# Fitting a nanobody to the strands of Cadherin-6

An exposed β-sheet poses a chemical problem: its edge offers backbone hydrogen bonds that demand precise alignment, while its face mixes greasy side chains with polar and charged ones. A binder must suit both at once. Here the target is a cadherin domain of human Cadherin-6, and the binder is a 123-residue nanobody. All structures and changes in binding come from a computational model of the interface, not from measurement.

Target sequence: SKLAYILQIREDAQINTTIGSVTAQDPDAARNPVKYSVDRHTDMDRIFNIDSGNGSIFTSKLLDRETLLWHNITVIATEINNPKQSSRVPLYIKVLDVNDNAP

Starting nanobody: QVQLVESGGGLVQAGGSLRLSCAASGRTSDILLMAWFRQAPGKEREFVAAVVWPGFPEYADSVKGRFTISRDNAKNTVFLQMNSLKPEDTAVYYCAATDESVVVTDFGEPYYWGQGTQVTVSS

Numbering runs sequentially along each chain, without an antibody numbering scheme. At the start, the binder's CDR3 pairs with the backbone of target A4 and I6, while CDR1 and CDR2 cover target I6, W70 and Y92. Each step makes one or two substitutions in the parent sequence, the best design so far, and is judged against it.

## The loops around target W70

Problem: Binder V52 rests on target I6, W70 and Y92, while binder W53 lies against target L69 and W70 and makes a backbone hydrogen bond to W70. What does V52I+W53G do?

Solution: Predicted binding is stronger, and this becomes the parent sequence. I52 keeps the same three partners, while G53 only grazes W70. Isoleucine may fill the hydrophobic patch better, or glycine may relax the loop; the pair does not separate these effects.

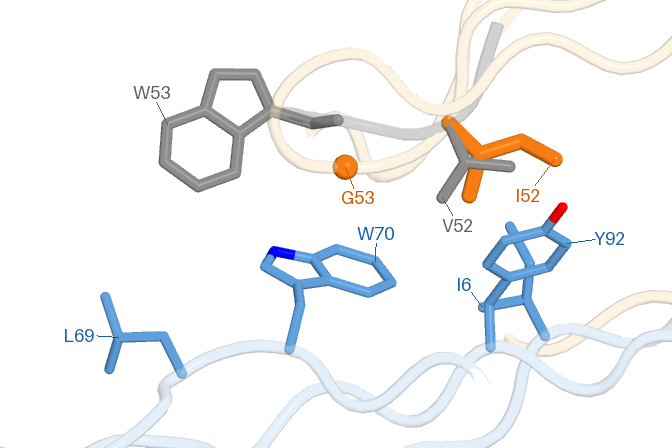
V52I+W53G beside target I6, L69, W70 and Y92, with old side chains gray, new ones orange and target residues blue. Only one of the repeated predictions is pictured each time, with dashes for its possible hydrogen bonds; some don't hold up in repeat predictions, and the text doesn't count them.

Problem: Binder L32, in CDR1, touches target I6, Q8, W70 and K94. How does L32Y fare?

Solution: It is inferior by the score. Y32 retains only I6 and W70, and elsewhere the binder's E58 and T105 lose their bonds to target K2. The larger, rigid ring probably disturbs how the binder sits.

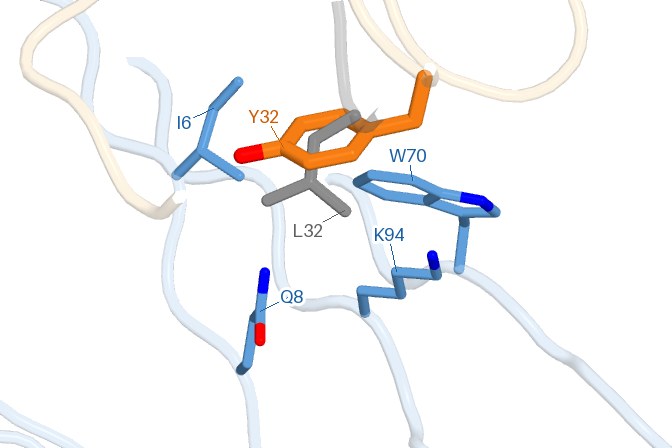
L32Y with target I6, Q8, W70 and K94.

## The strand edge and its flanks

Problem: Binder V104 pairs backbone to backbone with target A4 and nestles against A4, Y5 and I6. What follows from V104Q?

Solution: The variant is less likely to bind, by the model. Q104 loses the pairing, instead touching target L7 and hydrogen bonding to the backbone of target S21. Valine's branched, strand-favoring shape may help keep the loop aligned.

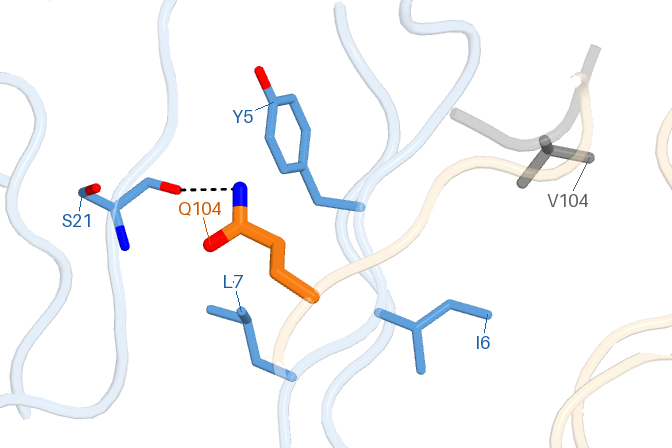
V104Q with target Y5, I6, L7 and S21, the old binder superimposed on the new pose.

Problem: Binder D99 brushes target Q8, while binder S101 hydrogen bonds to Q8 and touches target L7. What is the effect of D99F+S101T?

Solution: The predicted effect is negative. F99 finds no lasting partner, and T101 scarcely reaches Q8. The pair appears to give up a polar contact without burying its added hydrophobic surface.

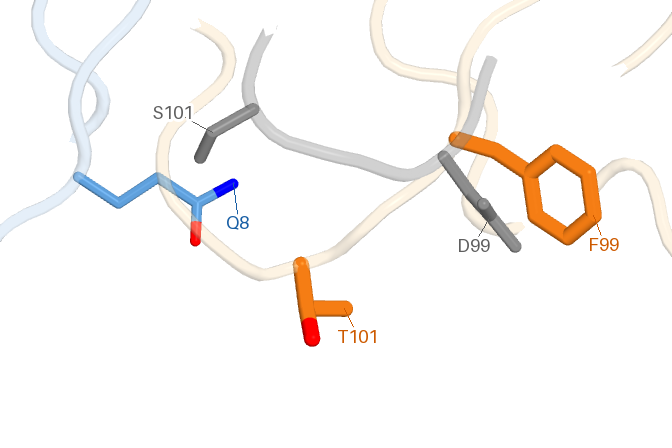
D99F+S101T near target Q8, the old binder superimposed on the new pose.

Problem: Binder G53 grazes target W70. Binder E58 forms a salt bridge with target K2, touches target P90 and Y92, and hydrogen bonds to Y92. What about G53K+E58D?

Solution: Predicted binding is much weaker. The model cannot place the binder reliably, so there are no new contacts to read. Aspartate keeps the charge but may lack the reach, though K53 could also be responsible.

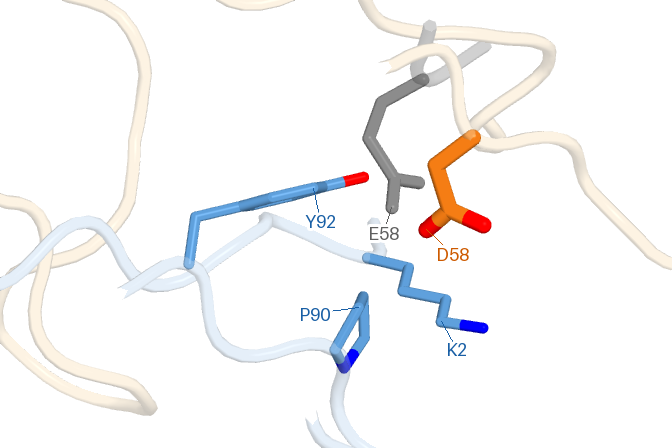
The E58D substitution with target K2, P90 and Y92.

Problem: Binder V103 leans on target Y5, next to V104 and its backbone bond to target A4. How does V103P+V104L compare?

Solution: It is predicted to destabilize the complex. The binder shifts, leaving P103 faintly touching target Q8 and L104 against target L7. Binder E100 gains a salt bridge to target K94, but E58 loses its bridge to K2. Proline's constrained backbone or leucine's different branching may spoil the strand pairing.

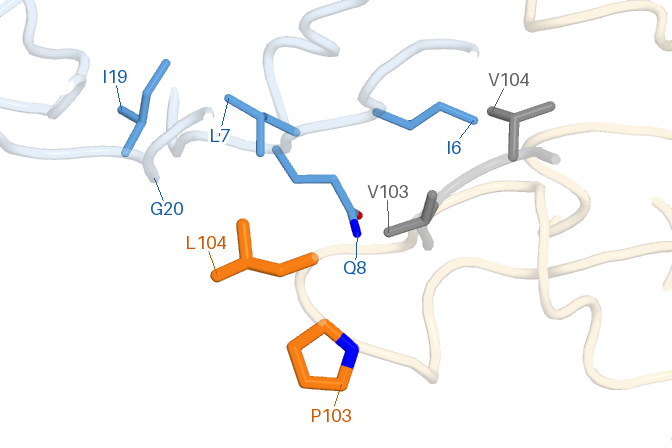
V103P+V104L with target I6, L7, Q8, I19 and G20, the old binder superimposed on the new pose.

Problem: Binder S101 contacts target L7 and Q8, and binder V103 contacts target Y5. What happens with S101P+V103R?

Solution: This design is more likely to bind, by the model, and becomes the parent sequence. P101 sits against Q8 without serine's hydrogen bond, and R103 stays on Y5. Proline may hold the loop in a suitable shape, and arginine can lie along an aromatic ring, but neither is isolated here.

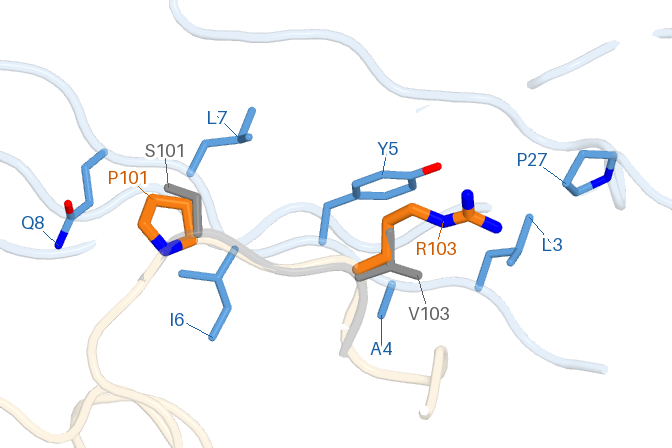
S101P+V103R beside target residues L3 through Q8 and P27.

## The CDR2 surface and the turn in CDR3

Problem: Binder G53 makes only glancing contact with target W70, and binder P101 rests on target Q8. Where does G53F+P101S lead?

Solution: The result is far inferior by the score. F53 hardly engages W70 despite its size, while S101 touches target L7 and bonds to the Q8 backbone. These contacts do not explain so large a drop; altered backbone preferences in either loop might.

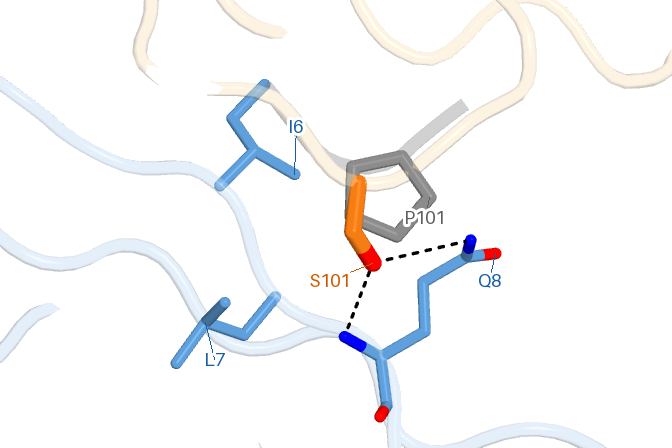
The P101S substitution with target I6, L7 and Q8.

Problem: Binder P54 lies on target W70, while binder E58 engages target K2, P90 and Y92. What comes of P54M+E58F?

Solution: The predicted effect is strongly negative. M54 nearly loses W70. F58 touches target K2, A4 and P90 but can supply neither the salt bridge nor the hydrogen bond. Both lost ring packing and lost polar bonds plausibly contribute.

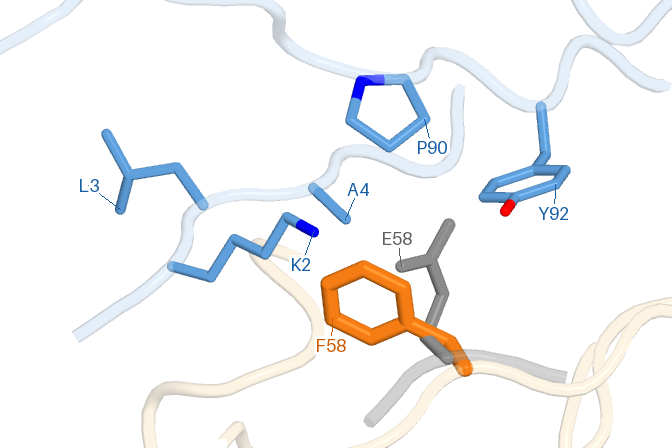
The E58F substitution with target K2, L3, A4, P90 and Y92.

Problem: Binder F56 covers target N72 and Y92, and G53 sits at the fringe of target W70. How does the model judge G53D+F56G?

Solution: The variant is much less likely to bind, by the model, and no dependable pose emerges. Removing the phenyl ring presumably uncovers Y92, while aspartate brings charge near a hydrophobic patch. Either could matter.

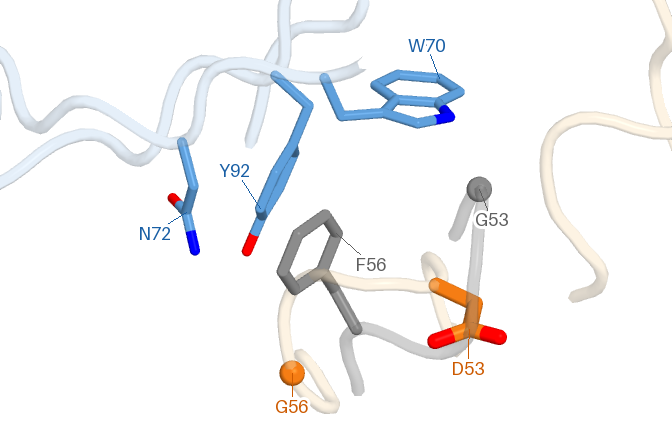
G53D+F56G with target W70, N72 and Y92.

Problem: Binder G53 skims target W70, and binder P54 presses against it. What does G53V+P54V bring?

Solution: Predicted binding falls sharply, again without a trustworthy pose. Glycine and proline have unusual backbone preferences, so two strand-favoring valines may be unable to reproduce this bend.

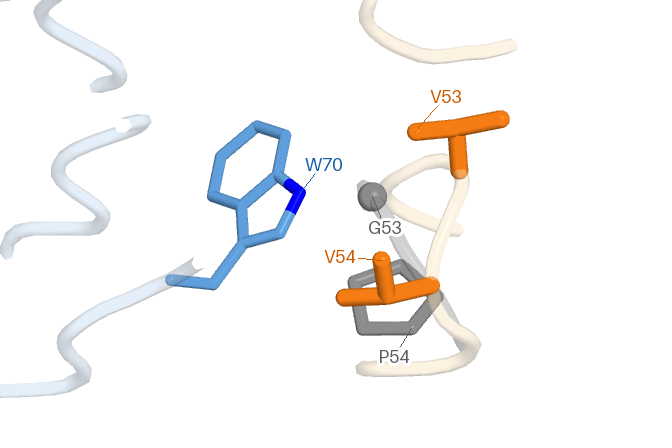
G53V+P54V beside target W70.

Problem: Binder V102 makes a backbone-to-backbone hydrogen bond with target I6. What does V102A change?

Solution: Predicted binding is essentially unchanged, and the parent sequence stays. A102 keeps the hydrogen bond, although binder I52 loses contact with target W70. Position 102 seems to contribute mainly through its backbone.

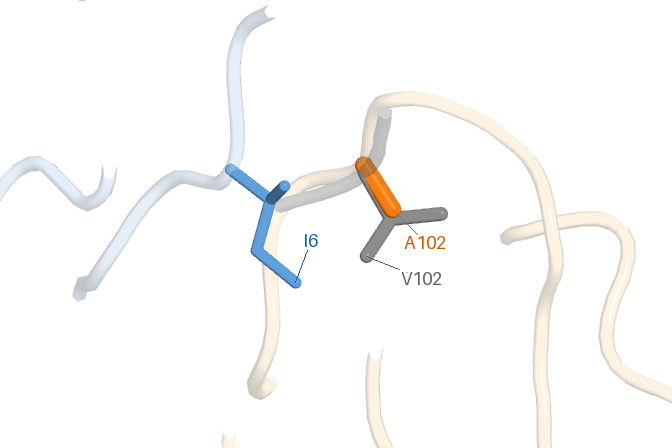
V102A beside target I6.

Problem: Binder P101 is in contact with target Q8. How does P101V perform?

Solution: It is predicted to destabilize the complex greatly. V101 touches both target L7 and Q8, yet binder V102 loses its backbone bond to target I6, and binder L32 also leaves I6. This single substitution suggests that proline helps by positioning the neighboring strand.

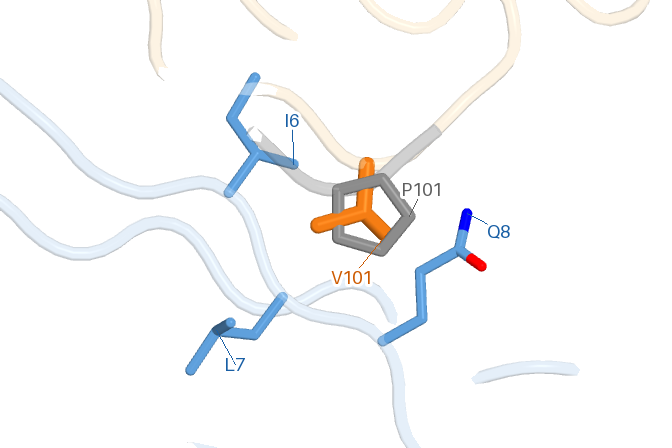
P101V with target I6, L7 and Q8.

## Around target K2 and the neighboring loops

Problem: Binder E58 pairs with the charge of target K2, hydrogen bonds to target Y92 and touches target P90. What results from E58R?

Solution: Predicted binding is far weaker. R58 bonds to the K2 backbone and touches target A4, but the salt bridge and the Y92 contacts disappear. A positive side chain probably suits this spot poorly, beside a lysine and a tyrosine hydroxyl that glutamate can engage together.

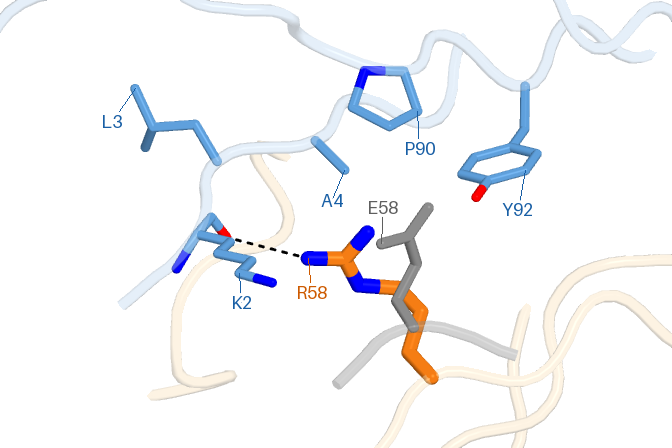
E58R with target K2, L3, A4, P90 and Y92.

Problem: Binder P54 meets target W70, and binder R103 meets target Y5. What is the verdict on P54M+R103M?

Solution: The pair is markedly inferior by the score. M103 keeps Y5, whereas M54 again makes little contact with W70. Both designs containing P54M fare badly, which casts suspicion on it, although the loss of arginine may also count.

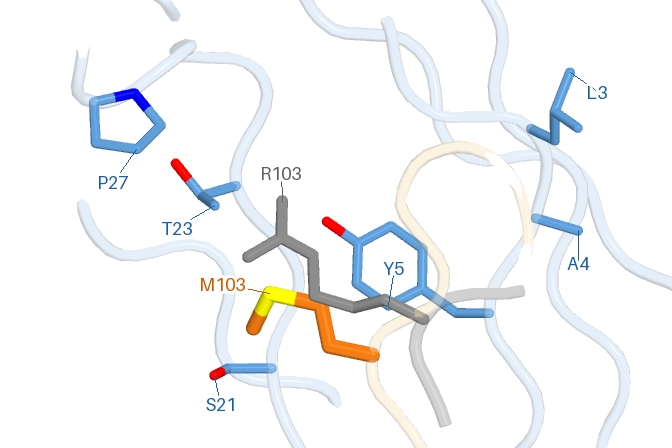
The R103M substitution with target L3, A4, Y5, S21, T23 and P27.

Problem: In this parent sequence, binder L32 touches target I6 and W70, and P101 touches target Q8. What do we get from L32V+P101L?

Solution: The predicted effect is large and negative. V32 keeps both partners, but L101 has no stable contact and the binder shifts. Binder E100 gains bonds to target Q8 and K94, while V102 loses its pairing with I6 and R103 leaves Y5. The lost pairing echoes P101V, suggesting that removing proline is at least partly responsible.

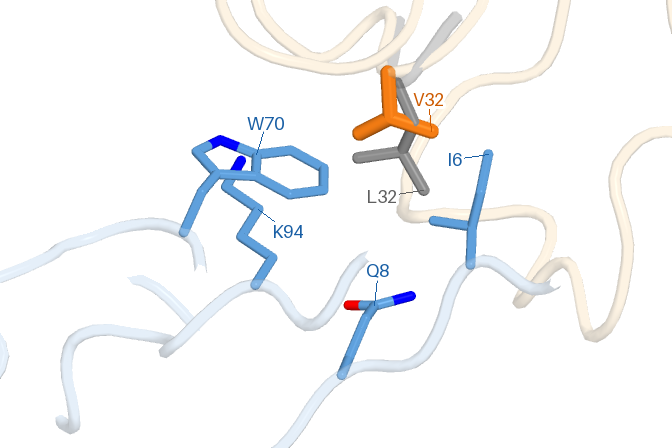
The L32V substitution with target I6, Q8, W70 and K94.

Problem: Binder G53 is barely within reach of target W70, and E58 contacts target K2, P90 and Y92. How does G53T+E58R turn out?

Solution: It is far less likely to bind, by the model, and its placement is uncertain. E58R alone already causes a large predicted loss, so this step says little about threonine.

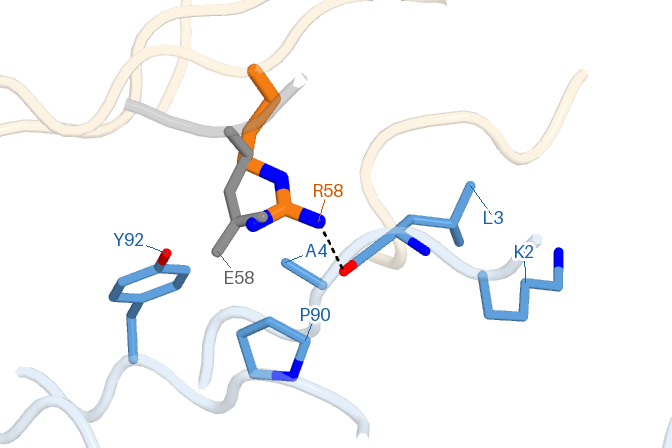
The E58R substitution among target K2, L3, A4, P90 and Y92.

Problem: Binder T105 hydrogen bonds to the backbone of target K2. What does T105Y do?

Solution: It is predicted to stabilize the complex and is carried forward. Y105 hydrogen bonds to K2 and spreads over target K2, L3 and A4. Binder Y59 gains a backbone hydrogen bond to K2, binder D61 forms a salt bridge with it, and V102 now packs against target I6, though E58 leaves P90. Tyrosine probably suits this spot by combining a broad packing surface with hydrogen bonding.

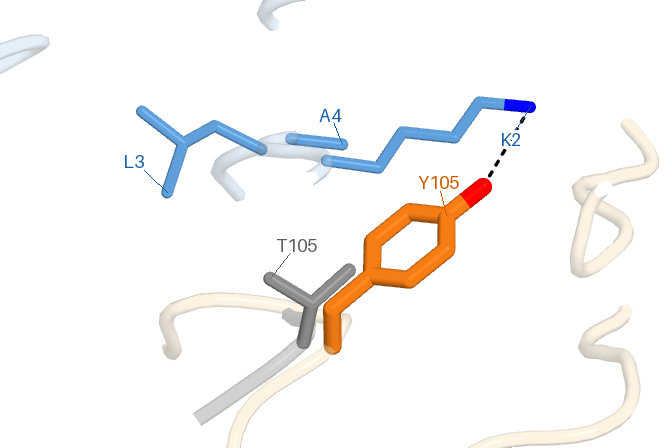
T105Y with target K2, L3 and A4.

## What this target wants

The best design carries V52I+W53G+S101P+V103R+T105Y. It is far superior to the start by the score, and its interface is modelled with confidence.

Final nanobody: QVQLVESGGGLVQAGGSLRLSCAASGRTSDILLMAWFRQAPGKEREFVAAVIGPGFPEYADSVKGRFTISRDNAKNTVFLQMNSLKPEDTAVYYCAATDEPVRVYDFGEPYYWGQGTQVTVSS

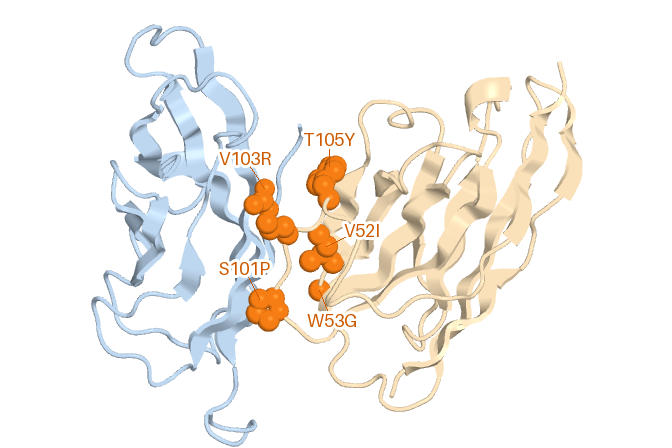
The whole final complex, with the target pale blue, the binder pale orange and side chains that differ from the start as orange spheres.

Along the strand edge, the predictions favor backbone pairing of binder 102 and 104 with target I6 and A4. Proline at 101 appears to support this alignment, and valine suits 104. Position 102 tolerates alanine, while arginine at 103 lies on target Y5, though its own contribution is unresolved.

On the face formed by target I6, W70 and Y92, they favor hydrophobic cover from binder L32, L33, I52, P54 and F56, with glycine at 53. The evidence for 52, 53, 54 and 56 comes only from paired substitutions, and L33 is untested.

Near target K2, they favor tyrosine at binder 105 and acidic neighbors: in the final model, E58 hydrogen bonds to target Y92 and D61 supplies the salt bridge to K2. They argue against arginine at 58, tyrosine at 32, glutamine at 104 and aliphatic replacements for proline at 101. Above all, they disfavor new contacts gained at the cost of the backbone pairing.